# Minibinder variants against a DUF1871 domain-containing protein

The target is a DUF1871 domain-containing protein from Bacillales.

Target sequence: MEVQVMHMMMYQALDQWDPFRCGEGNYDTEIADAIHAVHDLDSPDKLARKIQGIYEFSFESIIPLEQCKKMAETLLVIKNSGSCTI

Starting binder sequence: SSFAKELVNVAKRYIKDPKIQKKLEEIEESGEYSLELMKEILVKELDRLAKEYPKLREFIEEEKSLFLEAVKNGDAEEAARHARFAFFIVLLNQ

All structures and binding effects here are computed, not measured, and may be mistaken.

## 1. L91N

Q: If I introduce L91N in helix 5 of the starting binder, our first reference, does binding go down?

A: Yes, predicted binding drops sharply. Leu91 rests against the target's Asp28, whereas the Asn91 variant cannot be placed reliably on the target. Asparagine is similar in size but polar, so the loss of nonpolar surface is a likely cause.

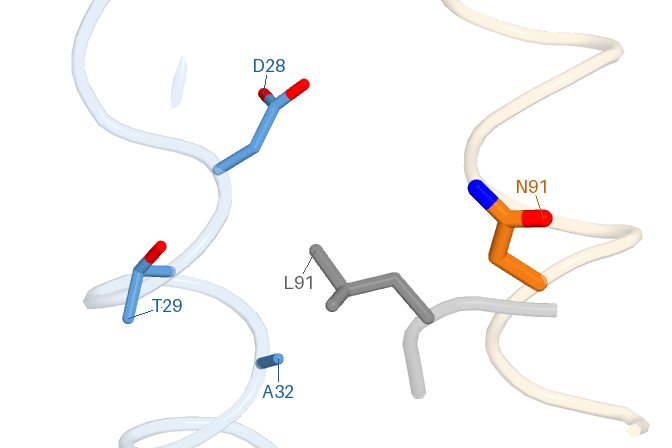
L91N near target Asp28, Thr29 and Ala32, with the old side chain gray, the new one orange and target residues blue. Only one of the repeated predictions is pictured each time, with dashes for its possible hydrogen bonds; the text counts only contacts that most of the models share.

## 2. I89Q

Q: Does the I89Q variant, also altered in helix 5, retain, exceed or fall short of the reference's binding?

A: It is predicted to fall short. Ile89 only grazes the target's Gln4, yet with glutamine the binding geometry becomes uncertain. So faint a contact does not explain the loss.

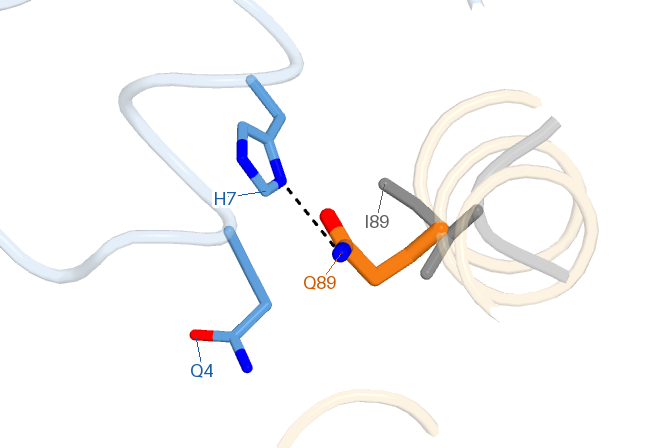
I89Q with target Gln4 and His7.

## 3. E6R

Q: Does E6R, in helix 1, improve complementarity with the target?

A: Yes, modelled binding improves, and this variant becomes the reference. Neither Glu6 nor Arg6 touches the target consistently here, so the contacts offer no explanation. Removing a negative charge may help the binder approach an acidic surface.

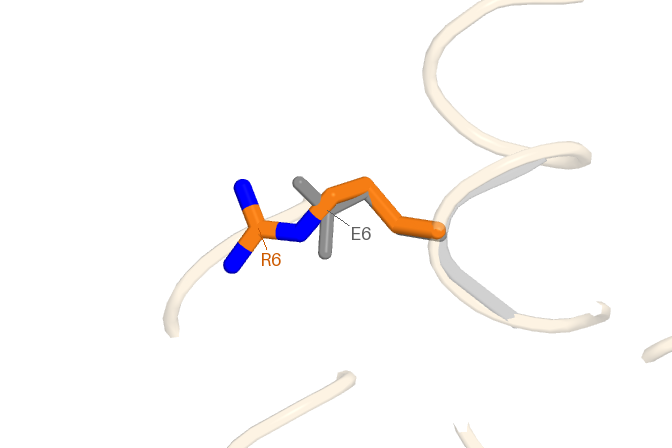
E6R, with the old binder laid onto the new pose and no target residue close enough to draw.

## 4. R84Y

Q: Is there any binding benefit from R84Y in helix 5?

A: None. It is a large predicted liability. Arg84 forms a salt bridge with the target's Glu24, and with tyrosine no dependable complex emerges. A neutral ring cannot replace that charge pairing, which probably accounts for the loss.

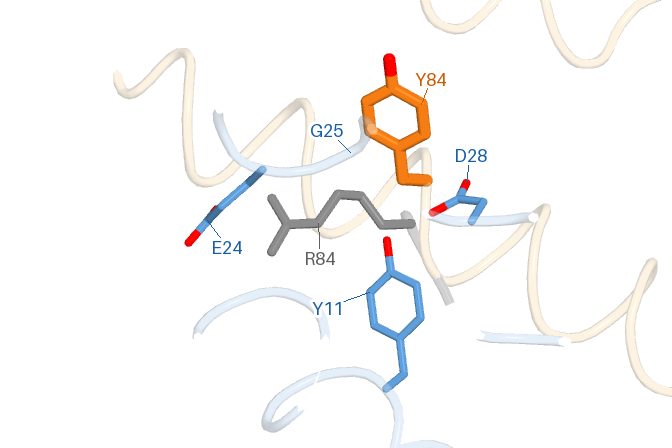
R84Y with target Tyr11, Glu24, Gly25 and Asp28.

## 5. R13K

Q: Is the R13K variant, altered in helix 1, worth pursuing for binding?

A: Yes, it is predicted to bind better, and R13K joins E6R in the reference. Arg13 hydrogen-bonds to the target's Asn26 and to the backbone of Gly25. Lys13 keeps the Asn26 bond and lies against Gly25 instead. The shorter side chain may fit this loop more comfortably while preserving the positive charge.

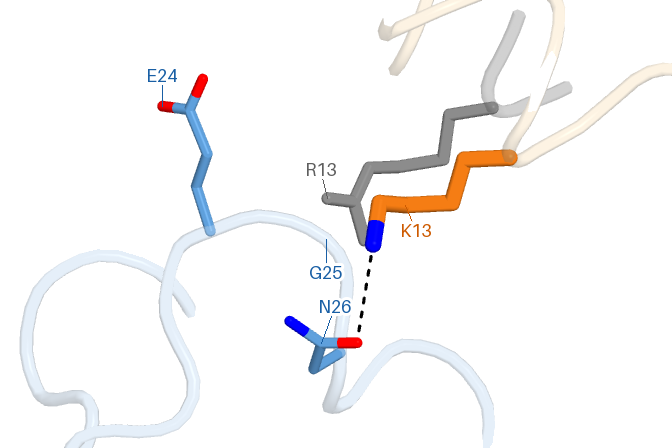
R13K with target Glu24, Gly25 and Asn26.

## 6. L91E

Q: Is L91E, in helix 5, likely to strengthen binding?

A: No, it is expected to weaken it greatly. Leu91 sits against the target's Asp28 and Ala32, while the glutamate variant has no well-defined placement. The mutation probably costs nonpolar packing and also brings a repelling charge toward Asp28.

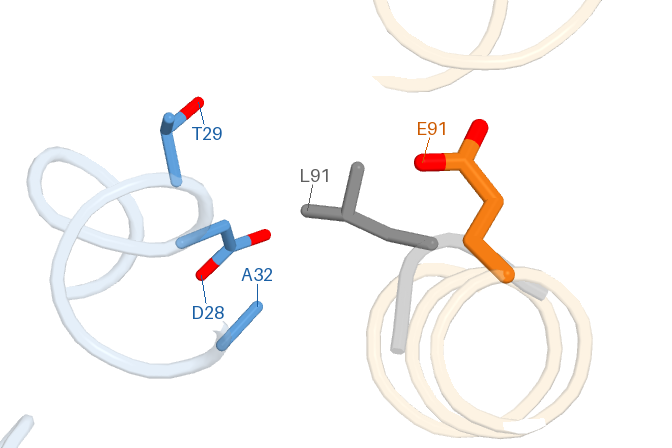
L91E with target Asp28, Thr29 and Ala32.

## 7. F88K

Q: If I introduce F88K in helix 5, does binding go down?

A: Yes, computed binding falls steeply. Phe88 nestles among the target's Tyr11, Asp28, Ile31, Ala32 and Ile35. With lysine, it is unclear how the proteins meet. A thin, charged chain seems a poor substitute for a broad ring on this mostly hydrophobic patch.

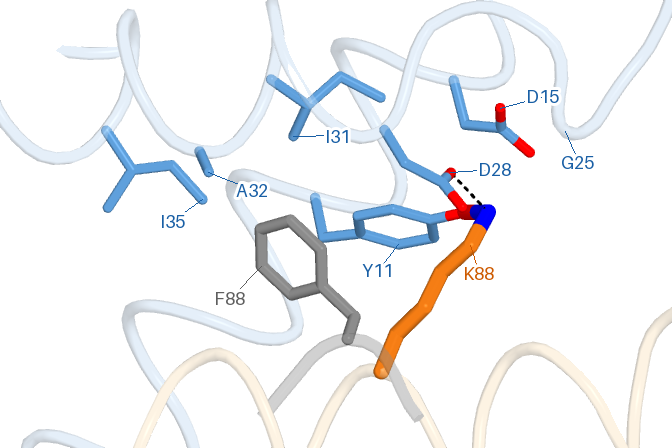
F88K with target Tyr11, Asp28, Ile31, Ala32 and Ile35 among the residues drawn.

## 8. R81L

Q: Does the R81L variant, altered in helix 5, retain, exceed or fall short of the reference's binding?

A: It exceeds it in the prediction, so R81L is carried forward. Arg81 lies against the target's Gln12, and Leu81 extends that contact to Met8 and Tyr11, whose nonpolar surfaces plausibly suit leucine. The binder's Arg84 also gains a hydrogen bond to target Tyr11, which may contribute.

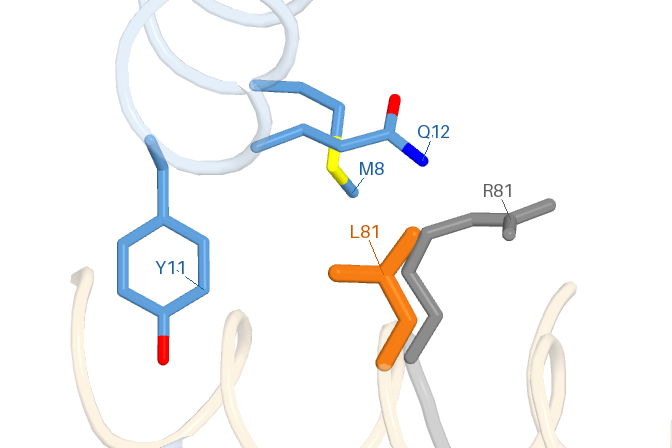
R81L with target Met8, Tyr11 and Gln12.

## 9. F85K

Q: Does F85K, in helix 5, improve complementarity at the interface?

A: No, modelled binding becomes far worse. Phe85 covers the target's His7, Met8 and Tyr11, but Lys85 reaches only Met8. Binder Leu81 also loses target Met8 and Tyr11, and binder Leu91 loses Ala32, suggesting that the ring helps seat the whole helix. New contacts from binder Phe59 and Ile89 to target Met8, and from binder Arg84 to target Gly25, do not compensate.

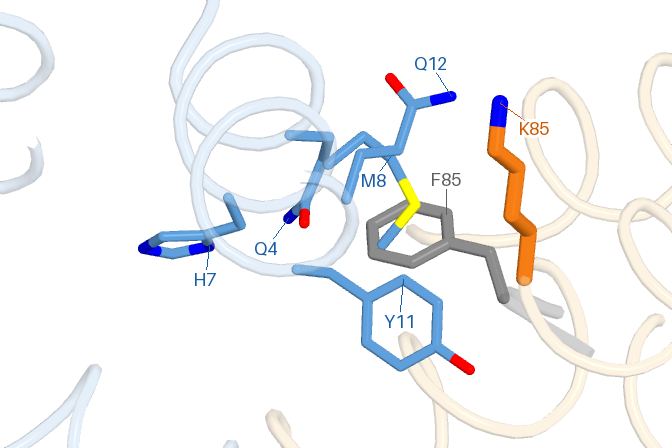
F85K with target Gln4, His7, Met8, Tyr11 and Gln12.

## 10. R6N

Q: Is there any binding benefit from R6N in helix 1?

A: Neither benefit nor harm is predicted, and the reference keeps arginine. In the current reference, Arg6 forms a salt bridge with the target's Glu24, which Asn6 only brushes. The bridge thus seems dispensable, and the earlier gain may have come mainly from removing glutamate.

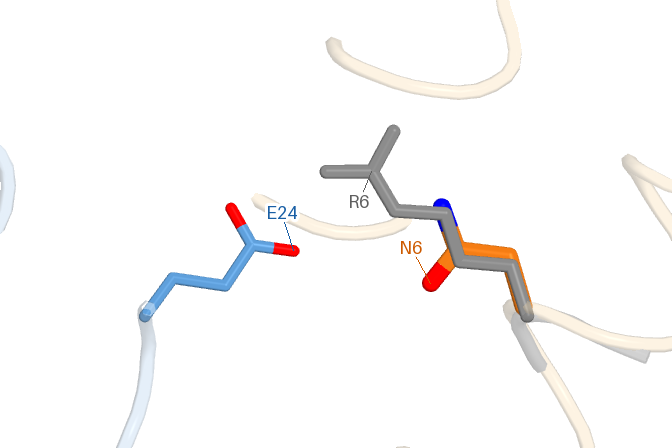
R6N with target Glu24.

## 11. L91Y

Q: Is the L91Y variant, altered in helix 5, worth pursuing for binding?

A: No, it is predicted to bind worse. Leu91 contacts the target's Asp28, Thr29 and Ala32. Tyr91 stays against Thr29 and Ala32 and adds a hydrogen bond to Thr29, but gives up Asp28. Its ring may preserve enough packing to make it less damaging than asparagine or glutamate.

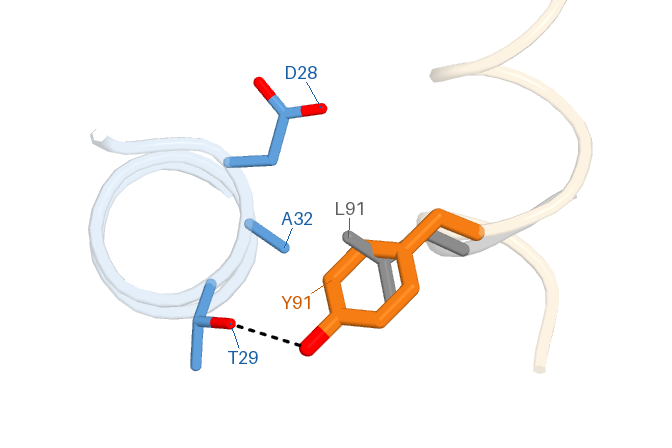
L91Y with target Asp28, Thr29 and Ala32.

## 12. R84V

Q: Is R84V, in helix 5, likely to strengthen binding?

A: No, much weaker binding is expected. Arg84 now forms salt bridges with the target's Asp15 and Glu24, leans on Glu24 and hydrogen-bonds to Tyr11. The valine variant yields no trustworthy arrangement. Together with R84Y, this suggests that the site needs a long, positively charged side chain.

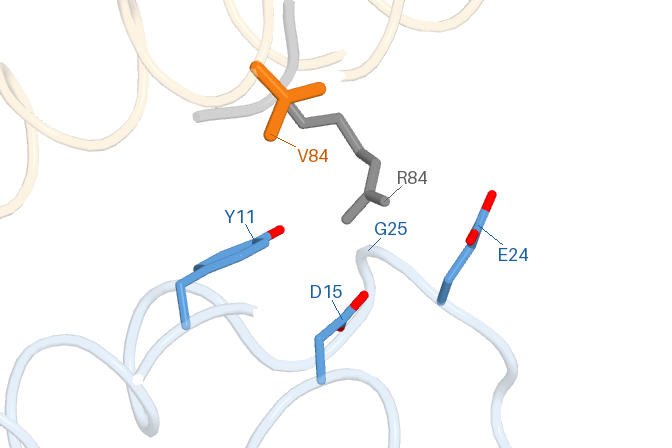
R84V with target Tyr11, Asp15, Glu24 and Gly25.

## 13. F85Q

Q: If I introduce F85Q in helix 5, does binding go down?

A: Yes, predicted binding drops a long way. Gln85 keeps Phe85's contacts with target Met8 and Tyr11 and adds a hydrogen bond to Gln12, but loses His7. As with F85K, binder Leu81 parts from target Met8 and Tyr11 and binder Leu91 from Ala32, while binder Phe59 gains Met8. The binder's Glu77 also comes near the target's like-charged Glu24. A hydrogen bond apparently cannot replace the ring's support.

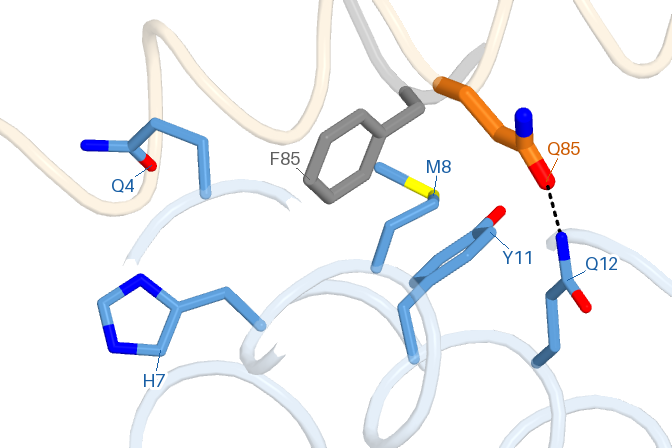
F85Q with target Gln4, His7, Met8, Tyr11 and Gln12.

## 14. F88K

Q: With Leu81 now present, does the F88K variant retain, exceed or fall short of the reference's binding?

A: It falls far short in the prediction. Phe88 still lies among the target's Tyr11, Asp28, Ile31, Ala32 and Ile35, and lysine again leaves the complex ill-defined. The added packing from Leu81 does not appear to make this ring expendable.

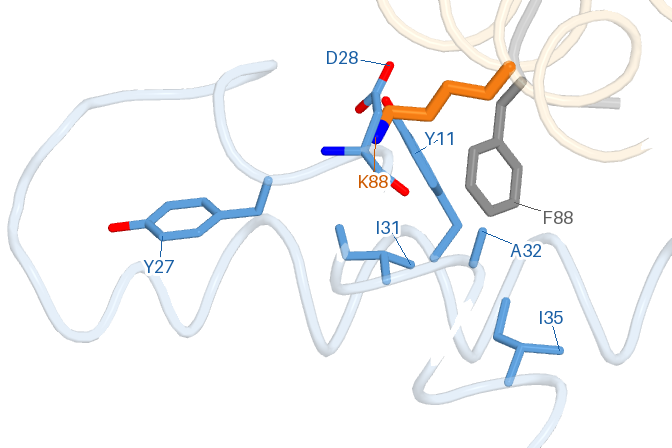
F88K laid onto the earlier design's pose, with target Tyr11, Tyr27, Asp28, Ile31, Ala32 and Ile35.

## 15. F88I

Q: Does F88I improve complementarity with the target?

A: No, computed binding worsens greatly. Phe88 spans the target surface from Tyr11 to Ile35, whereas the isoleucine variant finds no convincing fit. Hydrophobicity alone seems insufficient, and the ring's size and flat shape probably matter too.

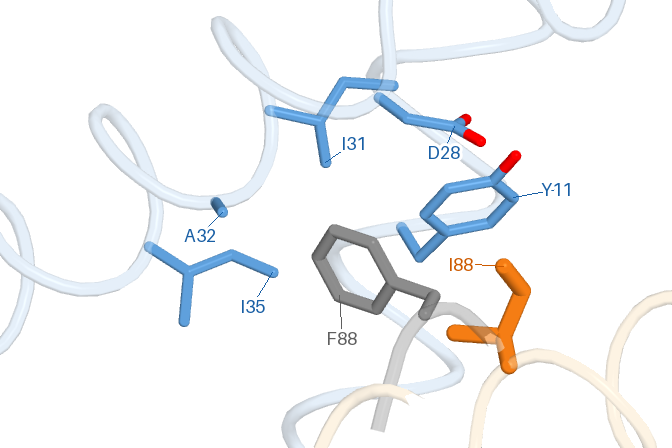
F88I with target Tyr11, Asp28, Ile31, Ala32 and Ile35.

## 16. F59Q

Q: Is there any binding benefit from F59Q in helix 4?

A: Yes, there is a predicted benefit, and F59Q enters the reference. Phe59 rests on the target's Gln4. Gln59 keeps that contact and adds a backbone hydrogen bond to Gln4, and the binder's Glu63 gains a hydrogen bond to the same residue. Polar surroundings may suit this target amide better than an aromatic ring does.

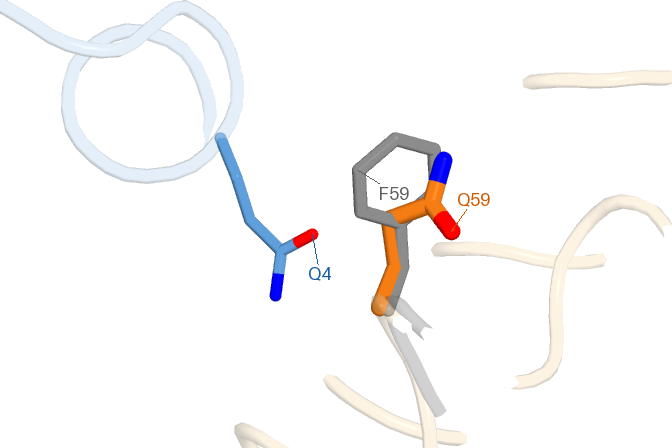
F59Q with target Gln4.

## 17. K13E

Q: Is K13E, in helix 1, likely to strengthen binding?

A: No, it is expected to weaken it, so Lys13 stays. Both side chains touch the target's Gly25, but Glu13 loses the hydrogen bond to target Asn26 and puts a negative charge near target Asp28. Either change could contribute.

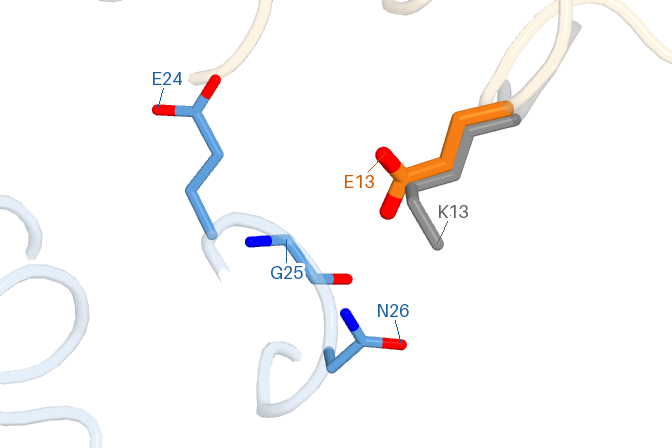
K13E with target Glu24, Gly25 and Asn26.

## The best design and what the predictions favor

The best design is variant 16, which carries E6R, R13K, F59Q and R81L. It is predicted to bind far better than the start, and its interface is modelled with confidence.

Final binder sequence: SSFAKRLVNVAKKYIKDPKIQKKLEEIEESGEYSLELMKEILVKELDRLAKEYPKLREQIEEEKSLFLEAVKNGDAEEAALHARFAFFIVLLNQ

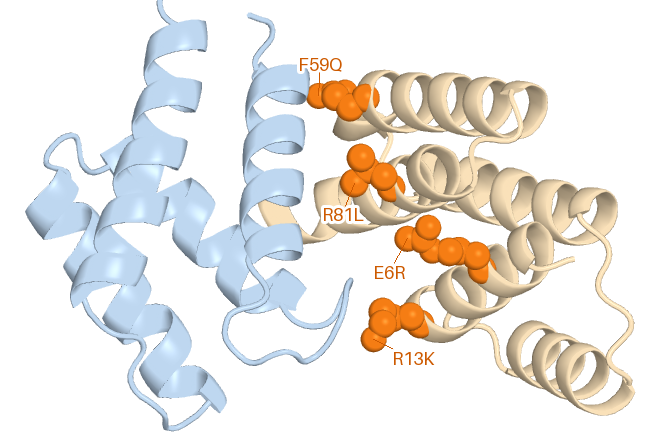
The whole final complex, with the target pale blue, the binder pale orange and side chains that differ from the start as orange spheres.

The predictions favor a hydrophobic face on binder helix 5, with aromatic rings at 85 and 88 and leucines at 81 and 91. Binder Leu92 extends this face to the target's His7, Ala32, Ile35 and His36, though no variant tests it. Alongside them, position 84 favors arginine, which reaches the target's Asp15, Glu24 and Tyr11.

Around this core, the predictions favor polar contacts: binder Lys13 with target Asn26, and binder Gln59 and Glu63 with target Gln4. Binder Tyr14, which is never varied, hydrogen-bonds to target Asp28. Position 6 does about equally well with arginine or asparagine.

The changes predicted to be worth avoiding in the binder are glutamate at 6, 13 or 91, a neutral residue at 84, loss of either ring at 85 or 88, and more polar replacements for Ile89 or Leu91, even one that brings a new hydrogen bond.